Q: The target is a siderophore-interacting protein from Actinomycetes.

Target sequence: MSELPRLMPTDPEMFRATVLSSTRVSASFQRVTLDGPGLDGFAWQGHDHWFRFFVPATPGAALVLPEVEGRSWWQAYLAIDEARRPHCSNYTVADLRRAGGRDTATEIDVDVVLHADETGQLAGRVARWAVAATPGTPVALLDQGPMFDPPADTRRVH

Starting minibinder: MITFKRLSPNVEEYSVPIPDGRIKLVIYNDDDDDDDYYWLVIKYYWYDPDPGLVEVQKVLRVRR

Predicted starting complex, target first:
């Protein structure tokens, strides 16, 4: 175990959202933008703020999520029938936007790297999902908060 | 020890050990991208009791 403390959430919260858009921003990167009222409580706490990203395994599938009890989610996830189990991978918040005023829509960007496997096919289940994702697709974020105190030099993100 | 790999002409990887895991820094200079920017992917690796090995990716768009 590291002597430098990695922050550990005590009661990570599951946030339900929908795909607003999915856009290829360059050869190696897809940007998925999420919205929905379920994100109104999401509190962005810095540039290493990460979450577990749950996406439907097949187009049009309902999103079946594990029950989360304290920090425990993994056994509930494995208990979901394989045919209905979502894909899950970890990402950080690339951007969070809230329009001014009171009842503002929250948008979250997730930037997904795209790379080929040894056969030349797009690697990774969430990456393959991202390229094909359509507006209205249900997703969820199991919030994990920030990982560490950020180094000063990494704050120059555009 | 920090190690370096060139994954392709446009992609470079630096691997940095930390006490309980590893950080990889991967630089992407996509040909179809704006010349003023590059992408930095920071991959954090550590072990958790559940689910075991954890990988977290942070993607940054960096101005040159």

All structures and outcomes here are computed predictions, not measurements, and real binding may differ.

The first mutant changes the binder's K to I at position 58 and R to K at position 61. In strand 5, K58 touches target H47 and T92 and hydrogen-bonds to the H47 backbone, while R61 has no lasting contact. What happens?

A: The predicted effect is neutral, so the starting design remains the baseline. I58 rests against target D48, and K61 finds no partner. Binder L60 picks up target H47, which may offset the lost contacts.

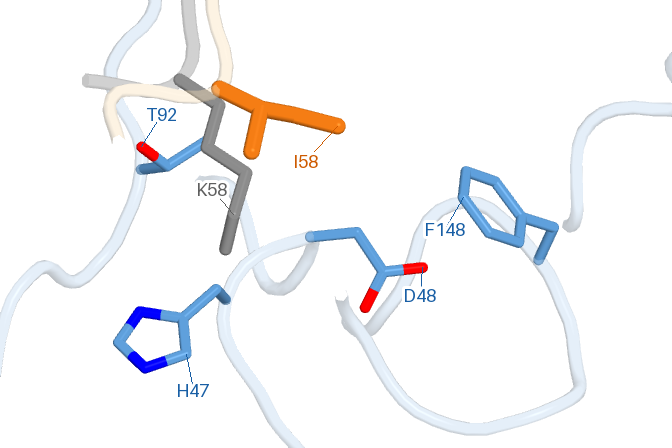
K to I at position 58, with the old side chain gray, the new one orange, and target H47, D48, T92 and F148 blue. Here and below, any dashes link polar atoms that lie close in one sampled model; some don't hold up in repeat predictions, and the text doesn't count them.

Q: What about D to L at position 33 with V to Y at position 59? Loop residue D33 grazes target S26, and V59, in strand 5, lies against target F29 and D111.

A: The calculation strongly disfavors the pair. It cannot place the binder reliably, so there are no contacts to read. Tyrosine may be too bulky for the valine's site, but neither change is isolated.

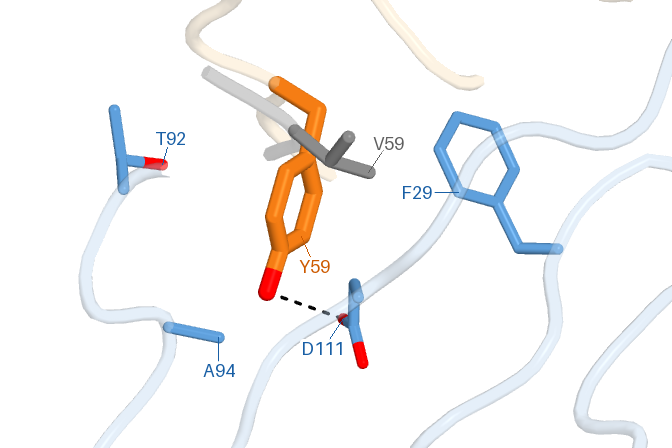
V to Y at position 59, with target F29, T92, A94 and D111.

Q: And P to Y at position 51? This loop proline sits against target W73 and W74.

A: The modelled interface is about as good as before, and the change is not kept. Tyrosine retains both tryptophans, hydrogen-bonds to W73 and reaches target M8 and R71. However, binder D50 leaves target W74, and binder Q57 loses its backbone pairing with target T92, so gains and losses may cancel.

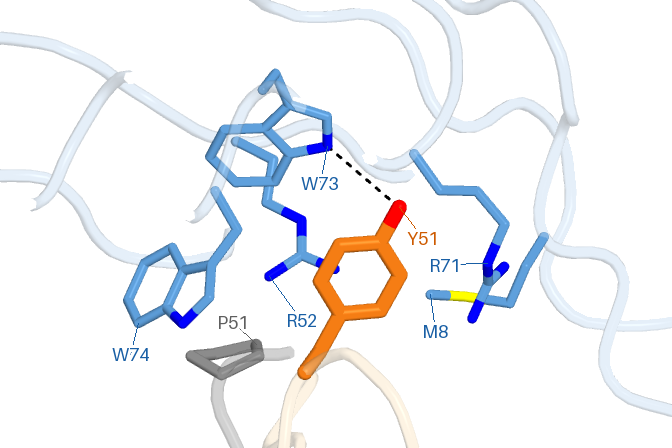
P to Y at position 51, with target M8, R52, R71, W73 and W74.

Q: How does Q to F at position 57 fare? The glutamine, in strand 5, holds target T92 through backbone hydrogen bonding.

A: It is predicted to improve binding greatly and becomes the baseline. F57 pairs its backbone with target N90 and T92 and lays its ring against target Y91 and V113. Binder K58 also trades its bond to target H47 for a salt bridge to target D48. The ring probably covers a hydrophobic patch and steadies the strand pairing.

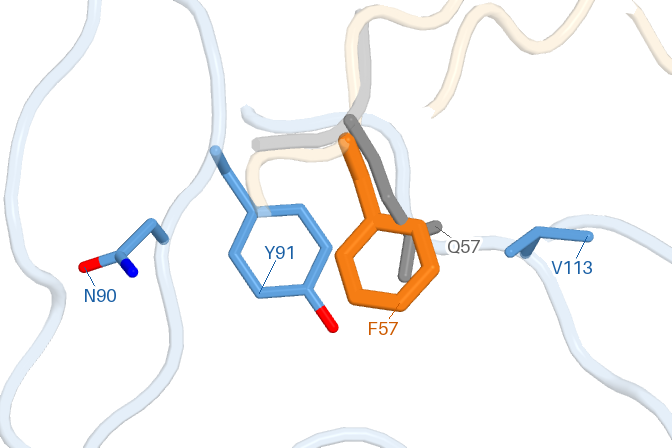
Q to F at position 57, with target N90, Y91 and V113.

Q: Next is D to F at position 33 with D to E at position 50. These loop aspartates touch target S26 and W74, respectively. What is the effect?

A: It is predicted to be positive, and both changes join the baseline. F33 covers target V25 and S26, while E50 stays on W74. Binder D31 takes over from D30 in hydrogen-bonding to target S26 and A27. Added nonpolar contact may settle this loop, though the credit cannot be divided between the changes.

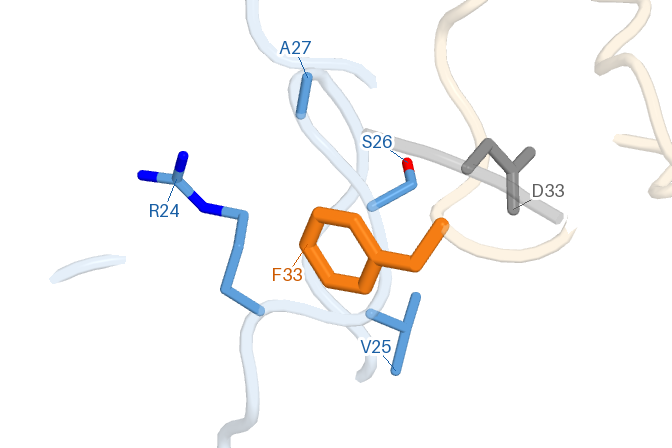
D to F at position 33, with target R24, V25, S26 and A27.

Q: What of D to R at position 20 and K to R at position 58? Loop residue D20 forms a salt bridge with target R6, and K58 touches target H47 and T92.

A: Together they are expected to hurt badly. R20 lies by target E3 and L4, without the bridge. R58 contacts target H47, D48 and T92 and bonds to the H47 backbone. Reversing the charge near R6 is a plausible cause, but R58 may contribute.

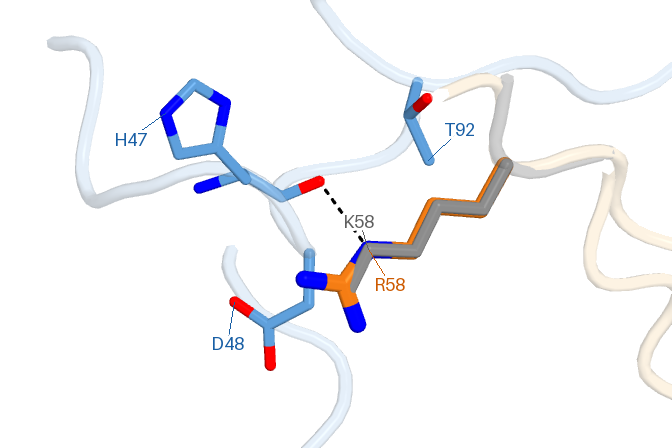
K to R at position 58, with target H47, D48 and T92.

Q: Consider D to Y at position 31 with W to H at position 46. D31 hydrogen-bonds to target S26, A27 and S28, and W46, in strand 4, meets target R6, W50 and M147.

A: The modelled interface deteriorates sharply. The binder shifts, Y31 has no stable contact, and H46 touches only target M8 and M147. Losing both a polar anchor and a broad aromatic surface probably accounts for it.

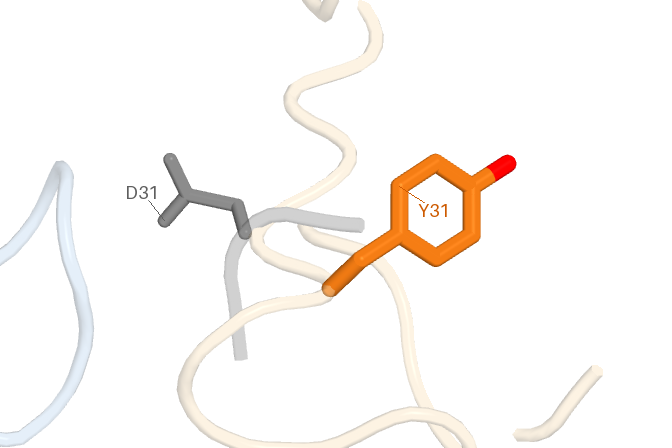
D to Y at position 31, with the old binder overlaid on the new pose and no target residue near enough to draw.

Q: What does F to H at position 57 do alone? F57 rests on target Y91 and V113 and pairs with the backbone of target N90 and T92.

A: The predicted effect is strongly negative. Histidine keeps just a backbone hydrogen bond to T92. A smaller, more polar ring seems a poor match for this hydrophobic patch.

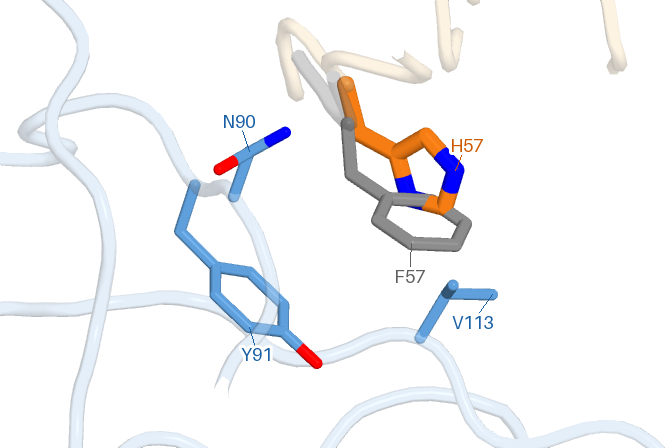
F to H at position 57, with target N90, Y91 and V113.

Q: And Y to S at position 28? This strand 3 tyrosine leans on target S28, F29 and V113.

A: It is predicted to impair binding severely. The serine makes no persistent contact, and binder D31 loses its bonds to target S26 and A27. Serine is probably too short to reach the surface that the ring covers.

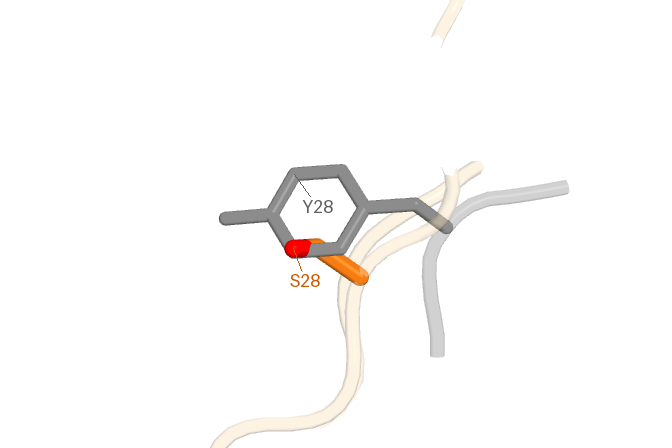
Y to S at position 28, with the old binder overlaid on the new pose and no target residue within drawing range.

Q: How about K to I at position 43 with D to N at position 48? Binder K43, in strand 4, has no regular partner, and the binder's loop residue D48 only brushes target R6, M8 and R52.

A: This mutant is heavily disfavored by the calculation. Neither new residue holds the target, and the bridge from binder D20 to target R6 disappears. Removing a negative charge near arginines might matter, but the direct contacts do not explain so large a loss.

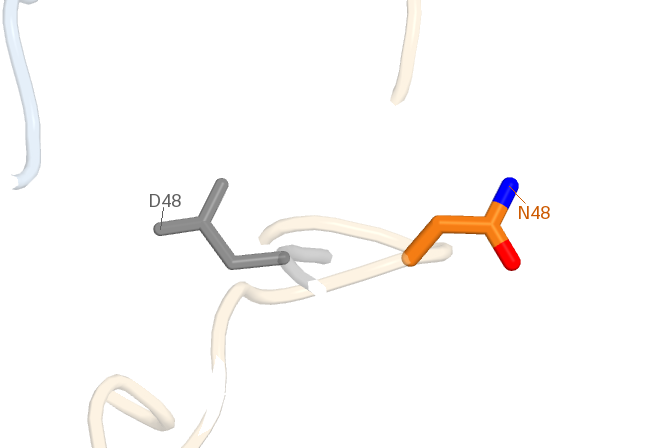
D to N at binder position 48, with the old binder overlaid on the new pose and no target residue near enough to draw.

Q: What follows from D to F at position 20 and V to S at position 59? D20 bridges to target R6, and V59 touches target F29 and D111.

A: Predicted binding is greatly impaired. F20 meets target L4 and cannot form a salt bridge, while S59 keeps F29 but loses D111. Either the missing charge or the reduced nonpolar contact could be responsible.

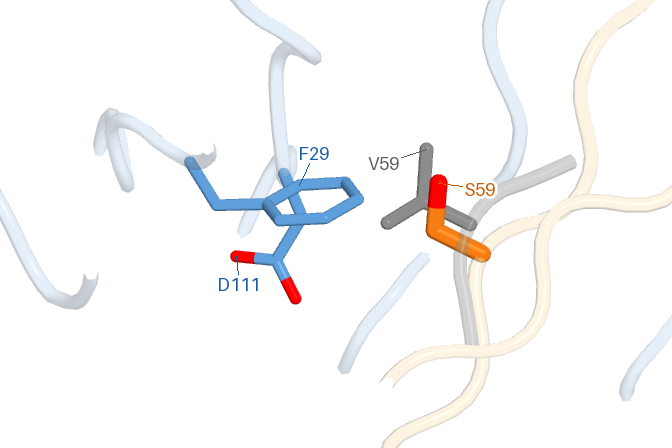
V to S at position 59, with target F29 and D111.

Q: Take D to W at position 31 with W to Q at position 46. D31 bonds along target S26 to S28, and W46 lies against target R6, W50 and M147.

A: These changes are expected to hurt a great deal. The binder moves, W31 finds no steady partner, and Q46 retains only R6. As with histidine at 46, target W50 is lost, which suggests a role for the large ring, though position 31 changes in both mutants.

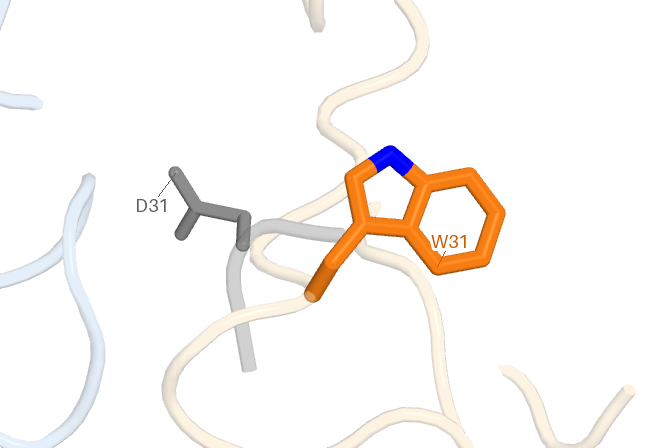
D to W at position 31, with the old binder overlaid on the new pose and no target residue within drawing range.

Q: What about only D to E at position 31, replacing the aspartate that bonds to target S26, A27 and S28?

A: The calculation disfavors it, though less severely. E31 makes no lasting contact, and binder D30 resumes bonding to S26 and A27. Since the charge is unchanged, the extra methylene probably spoils the hydrogen-bond geometry.

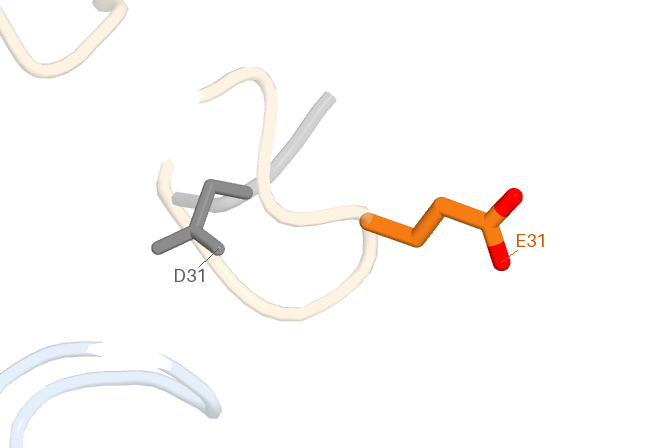
D to E at position 31, with the old binder overlaid on the new pose and no target residue near enough to draw.

Q: And K to V at position 58, where lysine runs alongside target H47 and T92?

A: The modelled interface deteriorates greatly. V58 touches target D48 and T92 but leaves H47. The contacts give no clear reason, because isoleucine also loses H47 and the positive charge, yet its mutant is neutral. That one has a different baseline and a second change, so context may matter.

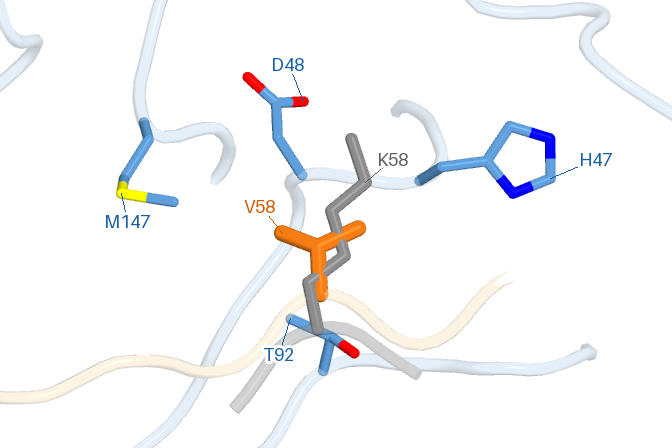
K to V at position 58, with target H47, D48, T92 and M147.

Q: How do W to I at position 46 and F to T at position 57 fare? W46 touches target R6, W50 and M147, and the F57 ring meets target Y91 and V113.

A: Their predicted effect is strongly negative. I46 loses M147. T57 keeps the backbone pairing with target N90 and T92 but reaches neither Y91 nor V113. Strand pairing appears insufficient without the large hydrophobic side chains.

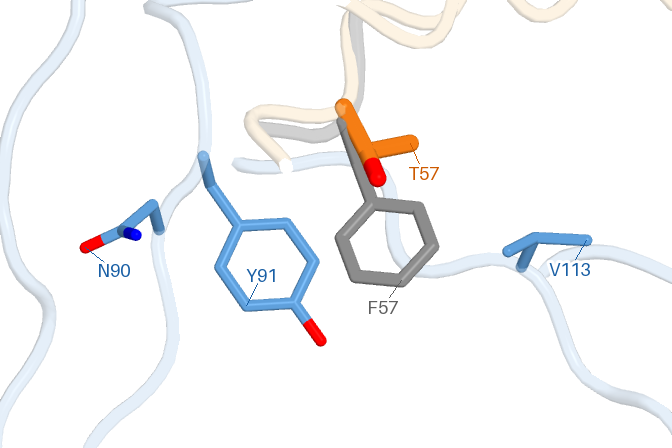
F to T at position 57, with target N90, Y91 and V113.

Q: What about P to A at position 51 with V to A at position 56? P51 touches target W73 and W74, and V56, in strand 5, touches target W50, N90 and M147.

A: The pair is predicted to impair binding greatly. The binder shifts, with A51 losing W73 and A56 losing N90. Trimming both side chains probably loosens the fit, though their separate shares are unknown.

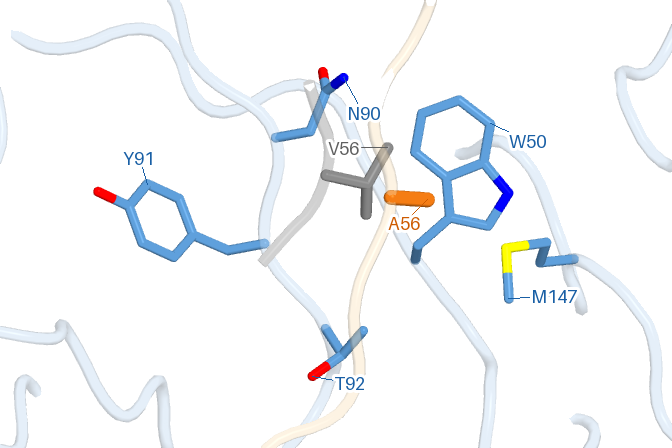
V to A at position 56, with target W50, N90, Y91, T92 and M147.

Q: Which design comes out best overall?

A: It is the baseline carrying Q to F at position 57, D to F at position 33 and D to E at position 50. The calculation strongly favors it over the start and models its interface with confidence.

Its sequence: MITFKRLSPNVEEYSVPIPDGRIKLVIYNDDDFDDDYYWLVIKYYWYDPEPGLVEVFKVLRVRR

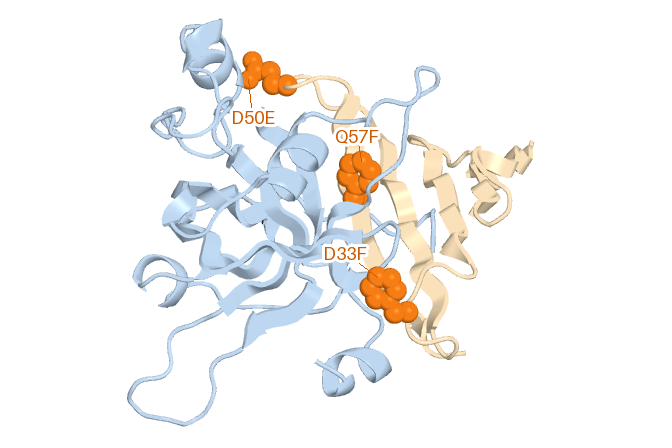
The whole final complex, with the target pale blue, the binder pale orange and side chains that differ from the start as orange spheres.

Q: What does this target want from a binder?

A: The predictions favor a strand that pairs with target N90 and T92 and places a hydrophobic ring, binder F57, on target Y91 and V113. They also favor binder Y28 against target F29 and V113, and a short aspartate at position 31 bonding to target S26 through S28. Single changes support each of these, although the D31 bonds also vanish after many distant changes and seem easily disturbed. Lysine is preferred to valine at position 58.

Paired changes give less certain support to a large aromatic at position 46 by target W50 and M147, compact nonpolar valines at 56 and 59, proline at 51 by target W73 and W74, and an acid at 20 facing target R6. Binder F33 and E50 are favored together.

The predictions argue against polar residues at 57, a small residue at 28 and longer side chains at 31. More tentatively, they argue against shrinking 46 or 56, putting tyrosine or serine at 59, or removing the negative charge at 20.